Designing a minibinder against the edge of a BFN domain's sheet

The chemical problem at this site is that an exposed strand offers backbone groups that need hydrogen-bond partners, while the helices and loops around it mix greasy side chains with charged ones. The target is a BFN domain-containing protein from Planctomycetota, and the binder has 75 residues. Every structure and outcome here comes from prediction rather than measurement.

Target sequence: MSQPADQKKFHLGFLWVVQTDLGYVGGLLVTNQLGRPLEFQCTTPIRPNKTQEILYGPTLEPFVYSELIGKTLFERLKVQPELVIICQDELIELRMAIPVPVGCLVAKSDPQQDLPDQTRIQLGMQQLRFHRDYAGDQDLLEQKCARISSDADLAEPLERVKDALLETVKSNAVA

Starting binder: MLTKKDIEELGRKTKEKIPSIKSVELGKTEPLDGFPPFWILSFKFEKIPLYVSIHFPANISVEMAEKNLELLENV

Co-folded model of the target and the binder:
Amino acid sequence: MSQPADQKKFHLGFLWVVQTDLGYVGGLLVTNQLGRPLEFQCTTPIRPNKTQEILYGPTLEPFVYSELIGKTLFERLKVQPELVIICQDELIELRMAIPVPVGCLVAKSDPQQDLPDQTRIQLGMQQLRFHRDYAGDQDLLEQKCARISSDADLAEPLERVKDALLETVKSNAVA
Amino acid sequence: MLTKKDIEELGRKTKEKIPSIKSVELGKTEPLDGFPPFWILSFKFEKIPLYVSIHFPANISVEMAEKNLELLENV
């Protein structure tokens, strides 16, 4: 009697990557529809070498964010999310490397976010945008939006990931 | 370089140190474009339905890997 009538599972992933003096650190949190953690995957700092920096040039960060970290963490999940939520543009290309939608939180502060007539979905308190080559992803999620409370704050679990990663960085700095 | 034996020992020590850990699994990634492979330790906890996995580049020291495992003491 204490739960909403719709009790179907809708697992969400939350991915963040931080760049520190020690390298890149990534974290992927999977929660149920109520925001309770089910799985957390993280890396220790990953530092590209000089040759990799030269050879990749401007393609280095998209590769590190989406393939080296994002895809790798996703592939090792024991609990599969139906949507991965991000807020960093460097991660939008992850959609090309994994089989589930990637939704990027729309920044509240900027009407200059020029996404040309991009469709967006409302999920909880946030709006999500999707990779332009995967416009159908919003349709895949449309019927599942009701499984998430309209009061859910989807930015909060992302902040938890960020905070956990920063704590890991502090531990590595004490050598 | 972290060997399989090094990582297995780290997992065992961590489980002994942290009673709330129910089980530990070992994984390994393939090397990707000159990046070292990663060892993966995955921990399941007894009282909460939570998995935590930590990915270690194989080219770090045992001491650095052990330091990163200390974060599990607060789970």

Binder residues Tyr51, Ser53 and His55 pair with the target backbone from Leu38 to Thr44, while a binder loop carrying Phe35 lies against target Phe63 and Leu68. Each mutant is compared with the parent sequence, meaning the best design up to that point. Substitutions are always in the binder.

The first mutant combines Gly27Glu and Phe56Ser, and its predicted binding is on par with the parent's. Glu27 forms a salt bridge with target Arg76, but binder Glu25 loses its bridge to target Lys78, and Ser56 gives up most of the packing against target Thr44. Gains and losses may cancel.

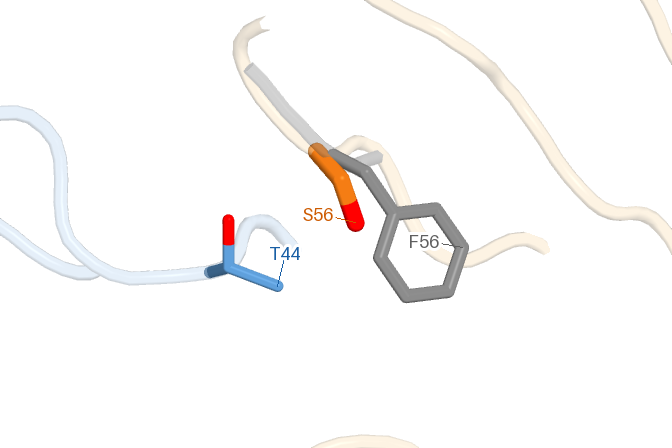
Phe56Ser beside target Thr44, with the old side chain gray, the new one orange and target residues blue. Throughout, dashed lines are the polar contacts of just the one model drawn; a bond that most other predictions lack is treated as absent in the text.

Leu71Phe performs better than the parent in the prediction. Leucine, on the binder's second helix, only grazes target Thr168, whereas the larger ring rests against it. That packing probably explains the gain, despite a lost hydrogen bond between binder Lys28 and target Arg76. Phe71 is carried forward.

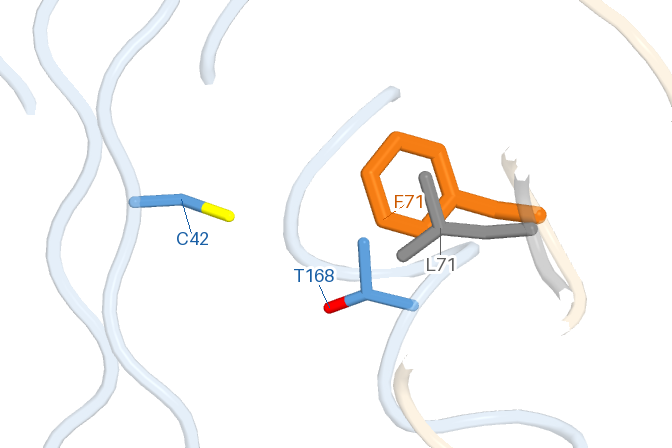
Leu71Phe with target Cys42 and Thr168.

Under Phe35Thr, His55Gln and Phe71Thr, predicted affinity drops sharply. Rings disappear from the loop, pairing strand and helix together, including the histidine that hydrogen-bonds to target Gln41. The binder cannot be placed reliably, so there are no new contacts to interpret.

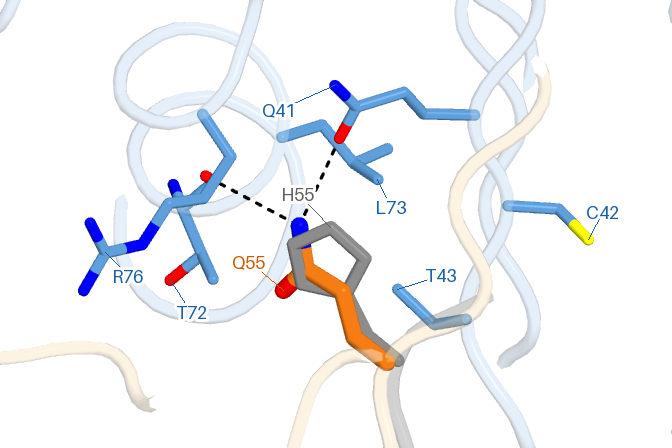
His55Gln with target Gln41, Cys42, Thr43, Thr72, Leu73 and Arg76.

With Leu50Phe, Ile54Arg and Ile60Val, modelled binding is far weaker than the parent's. Loop residue Phe50 adds contact with target Phe40, and Val60 has no lasting partner. Arg54 keeps isoleucine's contact with target Cys42 and bonds to the target Thr43 backbone. Partly burying its charge may cost more than these contacts return.

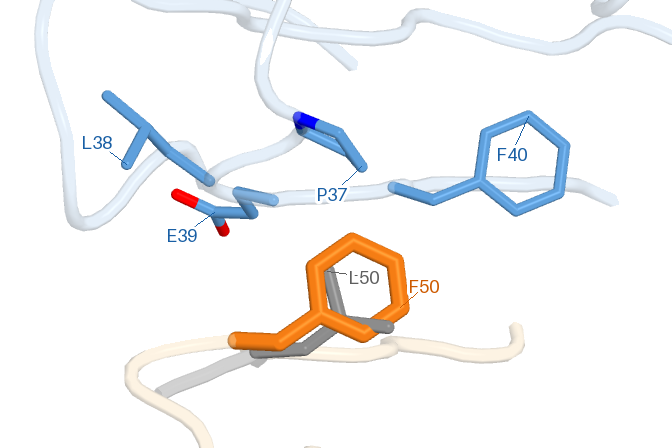
Leu50Phe with target Pro37, Leu38, Glu39 and Phe40.

The Ser23Pro, Asp33Pro and Tyr51Arg mutant is predicted to perform about as well as the parent. Position 23 is off the interface, and Pro33 loses aspartate's hydrogen bond to target Tyr56. Arg51 preserves the strand pairing and lies against target Glu39 and Lys78, where attraction and repulsion may offset each other.

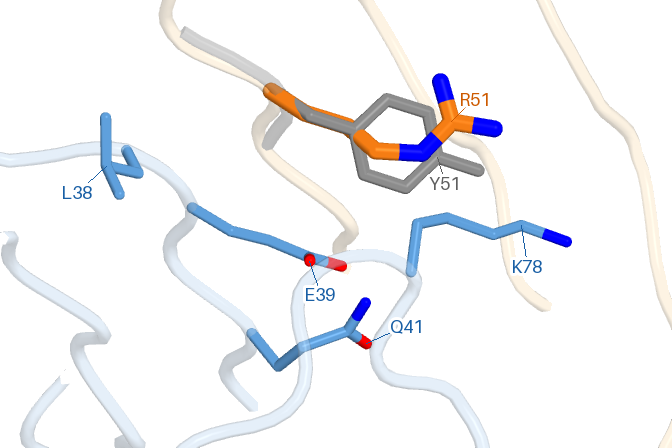
Tyr51Arg with target Leu38, Glu39, Gln41 and Lys78.

Under Phe35Val and Val52Phe, computed affinity goes down. Phe35 spans target Ile46, Pro48, Gln52, Phe63 and Leu68, but valine reaches only Leu68. On the strand, Phe52 adds target Cys42 to the existing Phe40 contact. The emptied patch is a plausible cause, though neither substitution is tested alone.

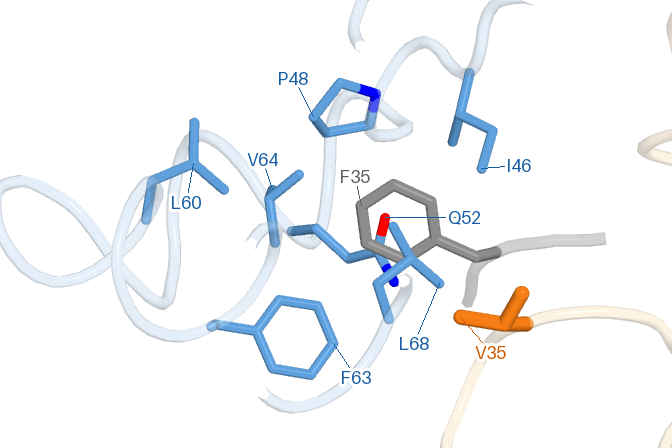
Phe35Val with target Ile46, Pro48, Gln52, Phe63 and Leu68.

For Phe38Thr with Ile60Gln, expected binding matches the parent's. Threonine on the second strand loses the ring's contacts with target Ile46 and Leu68, while Gln60 gains a hydrogen bond to target Thr44, which may compensate.

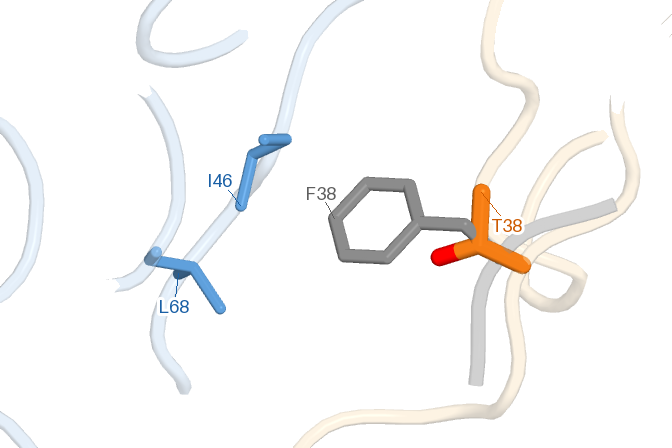
Phe38Thr with target Ile46 and Leu68.

The Glu25Trp, Ile40Tyr and His55Val mutant fares far worse than the parent in the model. Trp25 replaces the salt bridge to target Lys78 with packing, and Tyr40 stays on target Arg76. Val55 keeps the backbone pairing but loses target Thr72 and Arg76, and target Gln41 loses its hydrogen bonds to binder positions 53 and 55. Since other mutants shed the salt bridge harmlessly, removing histidine is the likelier cause.

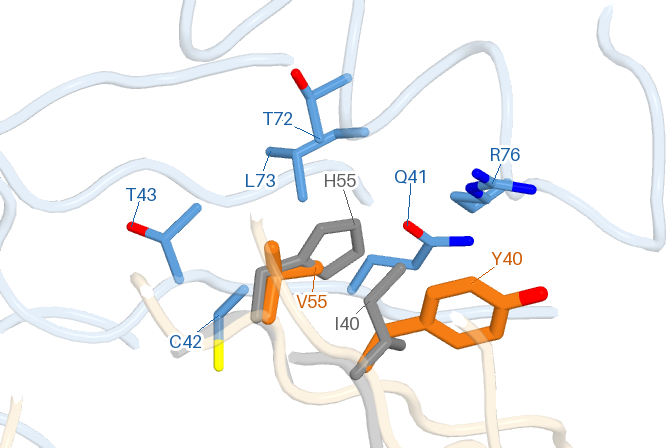
His55Val and Ile40Tyr with target Gln41, Thr43, Thr72, Leu73 and Arg76.

With Phe35Val and Ile54Trp, predicted affinity falls. Valine again retains only target Leu68, while Trp54 keeps target Cys42 and reaches Thr168. Two declines sharing Val35 suggest that it suits this patch poorly, although both mutants also add bulk to the pairing strand.

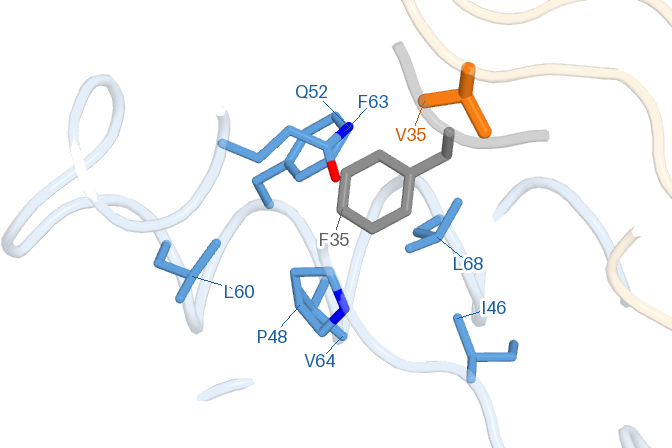
Phe35Val with target Ile46, Pro48, Gln52, Phe63 and Leu68.

The next mutant is Asn68Leu, and its computed binding is weaker than the parent's. This helix position touches target Thr44, and leucine extends that to target Pro45, Thr168 and Asn172. More contact does not help here, perhaps because these mostly polar neighbours prefer a partner that can hydrogen-bond.

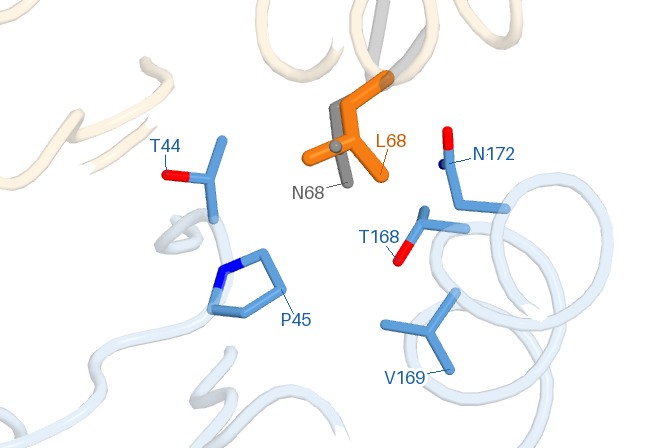
Asn68Leu with target Thr44, Pro45, Thr168 and Asn172.

Together, Lys67Leu, Asn68Thr and Phe71Thr are predicted to perform worse than the parent. Position 67 shifts from target Asn172 to Ala175, and Thr68 hydrogen-bonds to target Asn172. Thr71 scarcely reaches target Thr168, so the decline fits the earlier benefit of a ring there, without isolating it.

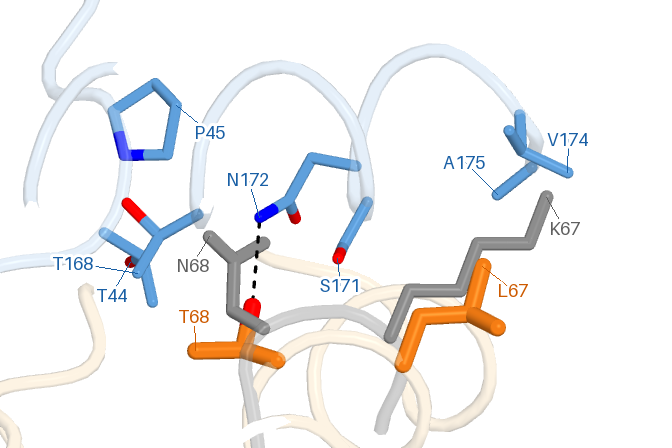
Asn68Thr and Lys67Leu with target Thr44, Thr168, Asn172 and Ala175.

Under Thr29Ser, Phe35Glu and Leu50Gly, modelled affinity holds steady. Position 29 remains peripheral. Glu35 leaves the hydrophobic patch and hydrogen-bonds to target Asn49, while Gly50 trades side-chain packing for a backbone bond to target Leu38, which binder Ile48 and Pro49 now also touch. Losing Phe35 is apparently tolerable when other contacts rearrange.

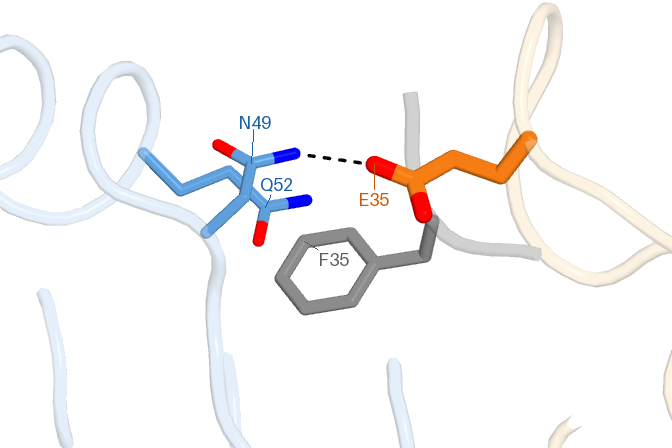
Phe35Glu with target Asn49 and Gln52, the old binder overlaid on the new pose.

For Asp33Gly with Tyr51Arg, predicted binding is stronger than the parent's. Gly33 now bonds to target Tyr56 through its backbone, and binder Phe35 gains contact with that same ring. Arg51 keeps tyrosine's partners. Because Arg51 gave no gain alongside the prolines, a more flexible loop may be what helps, but the credit cannot be split. Both substitutions join the parent sequence.

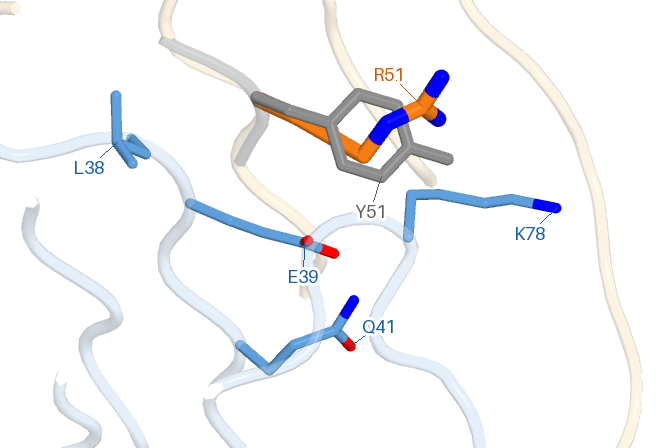
Tyr51Arg with target Leu38, Glu39, Gln41 and Lys78.

The Phe35Leu, Arg51Tyr and Val52Lys mutant does far worse than the parent in the prediction. It shrinks the loop's ring to a branched chain, restores tyrosine, and puts a charge where valine meets target Phe40. That charge could be costly, but no dependable arrangement of the complex emerges to check this.

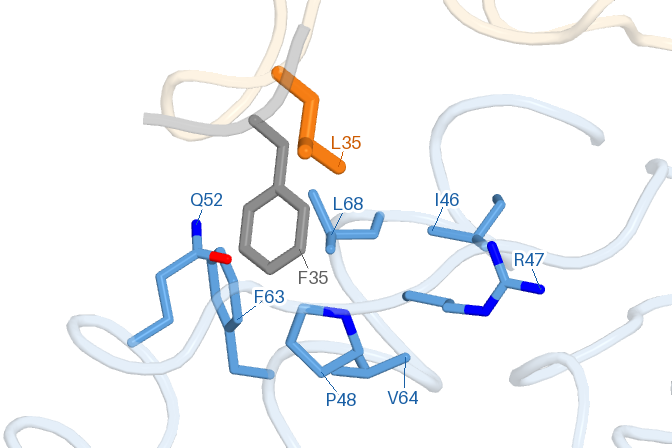
Phe35Leu with target Ile46, Pro48, Gln52, Phe63 and Leu68.

Under Gly27Leu, Pro49Asp and Pro57Lys, expected affinity goes down. Leu27 and Asp49 only brush the target. Lys57 exchanges proline's packing against target Ile46 for a backbone bond to target Thr44. Binder Leu32 and Gly33 also lose contacts, so a loosened loop may contribute.

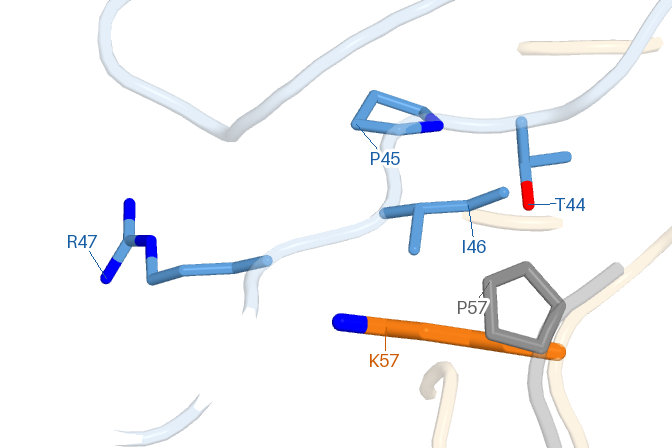
Pro57Lys with target Thr44, Pro45, Ile46 and Arg47.

With Glu46Lys, computed binding is level with the parent's. Neither side chain at this loop position holds a target contact, which probably explains why reversing the charge matters little.

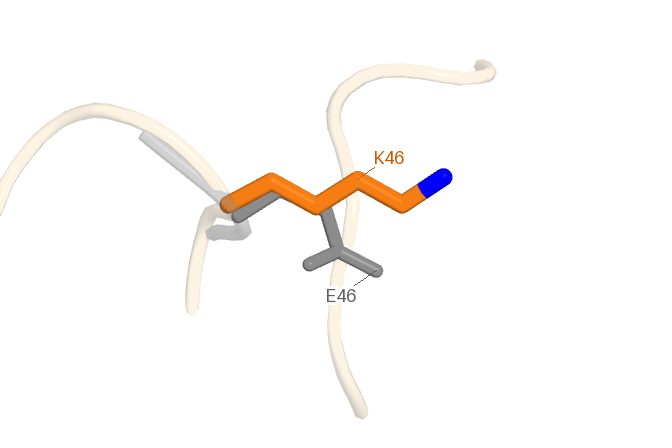
Glu46Lys, with no target residue near enough to draw.

Ile40Trp is predicted to perform on par with the parent. Both side chains lie against target Arg76 from the second strand, and the larger ring finds no additional partner. Contacts gained and lost elsewhere seem to balance.

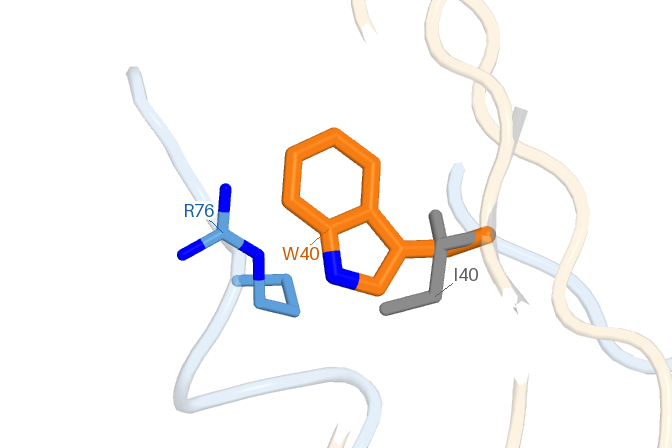
Ile40Trp with target Arg76.

Under Glu46Lys, Leu50Tyr and Ile60Ser, predicted affinity goes up. Lys46 stays clear of the target, Tyr50 keeps target Pro37 and Leu38 but loses Glu39, and Ser60 only skims target Thr44. These contacts do not explain the gain. A shift in seating might: binder Phe38, Pro57 and Lys67 gain target Thr72, Thr44 and Ser171 respectively, although binder Arg51 loses its backbone bond to target Leu38. All three substitutions are kept.

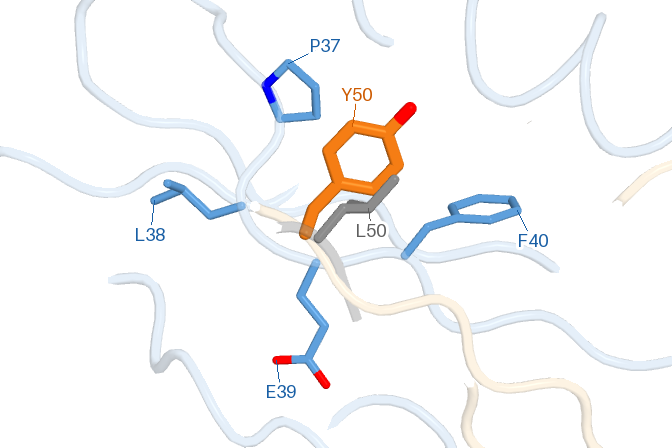
Leu50Tyr with target Pro37, Leu38, Glu39 and Phe40.

The best design overall carries Asp33Gly, Glu46Lys, Leu50Tyr, Tyr51Arg, Ile60Ser and Leu71Phe. Its predicted binding is far better than the starting binder's, and its interface is modelled with confidence.

Final binder: MLTKKDIEELGRKTKEKIPSIKSVELGKTEPLGGFPPFWILSFKFKKIPYRVSIHFPANSSVEMAEKNLEFLENV

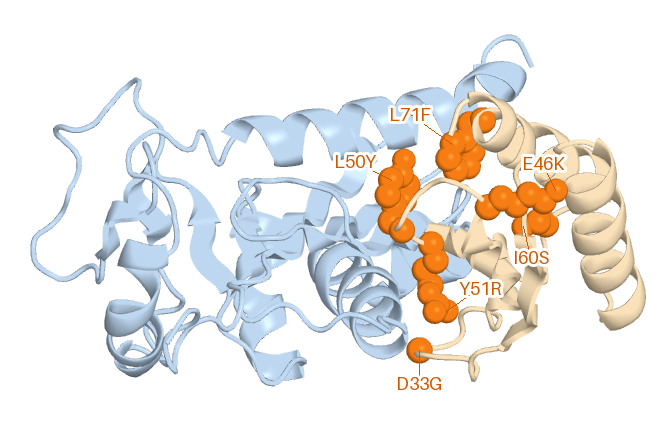
The final complex, with the target pale blue, the binder pale orange and side chains that differ from the start as orange spheres.

For this target, the predictions favor a binder strand at positions 51 to 55 paired with target Phe40, Cys42 and Thr44, with binder Ser53 and His55 hydrogen-bonding to target Gln41. Around it they favor aromatic packing. Binder Phe71 against target Thr168 has the cleanest support. Binder Phe35 covers the patch around target Phe63 and Leu68, though one rearranged mutant manages without it. Binder Gly33 with Arg51, and Tyr50 with Ser60 and Lys46, are supported only as groups, while positions 40 and 46 tolerate the single changes tried.

The predictions also favor keeping polar asparagine over leucine at binder position 68. With less certainty, because the substitutions come in combinations, they argue against replacing His55 or Pro57, using valine at 35 or threonine at 71, and putting positive charges in place of the hydrophobic strand residues at 52 and 54.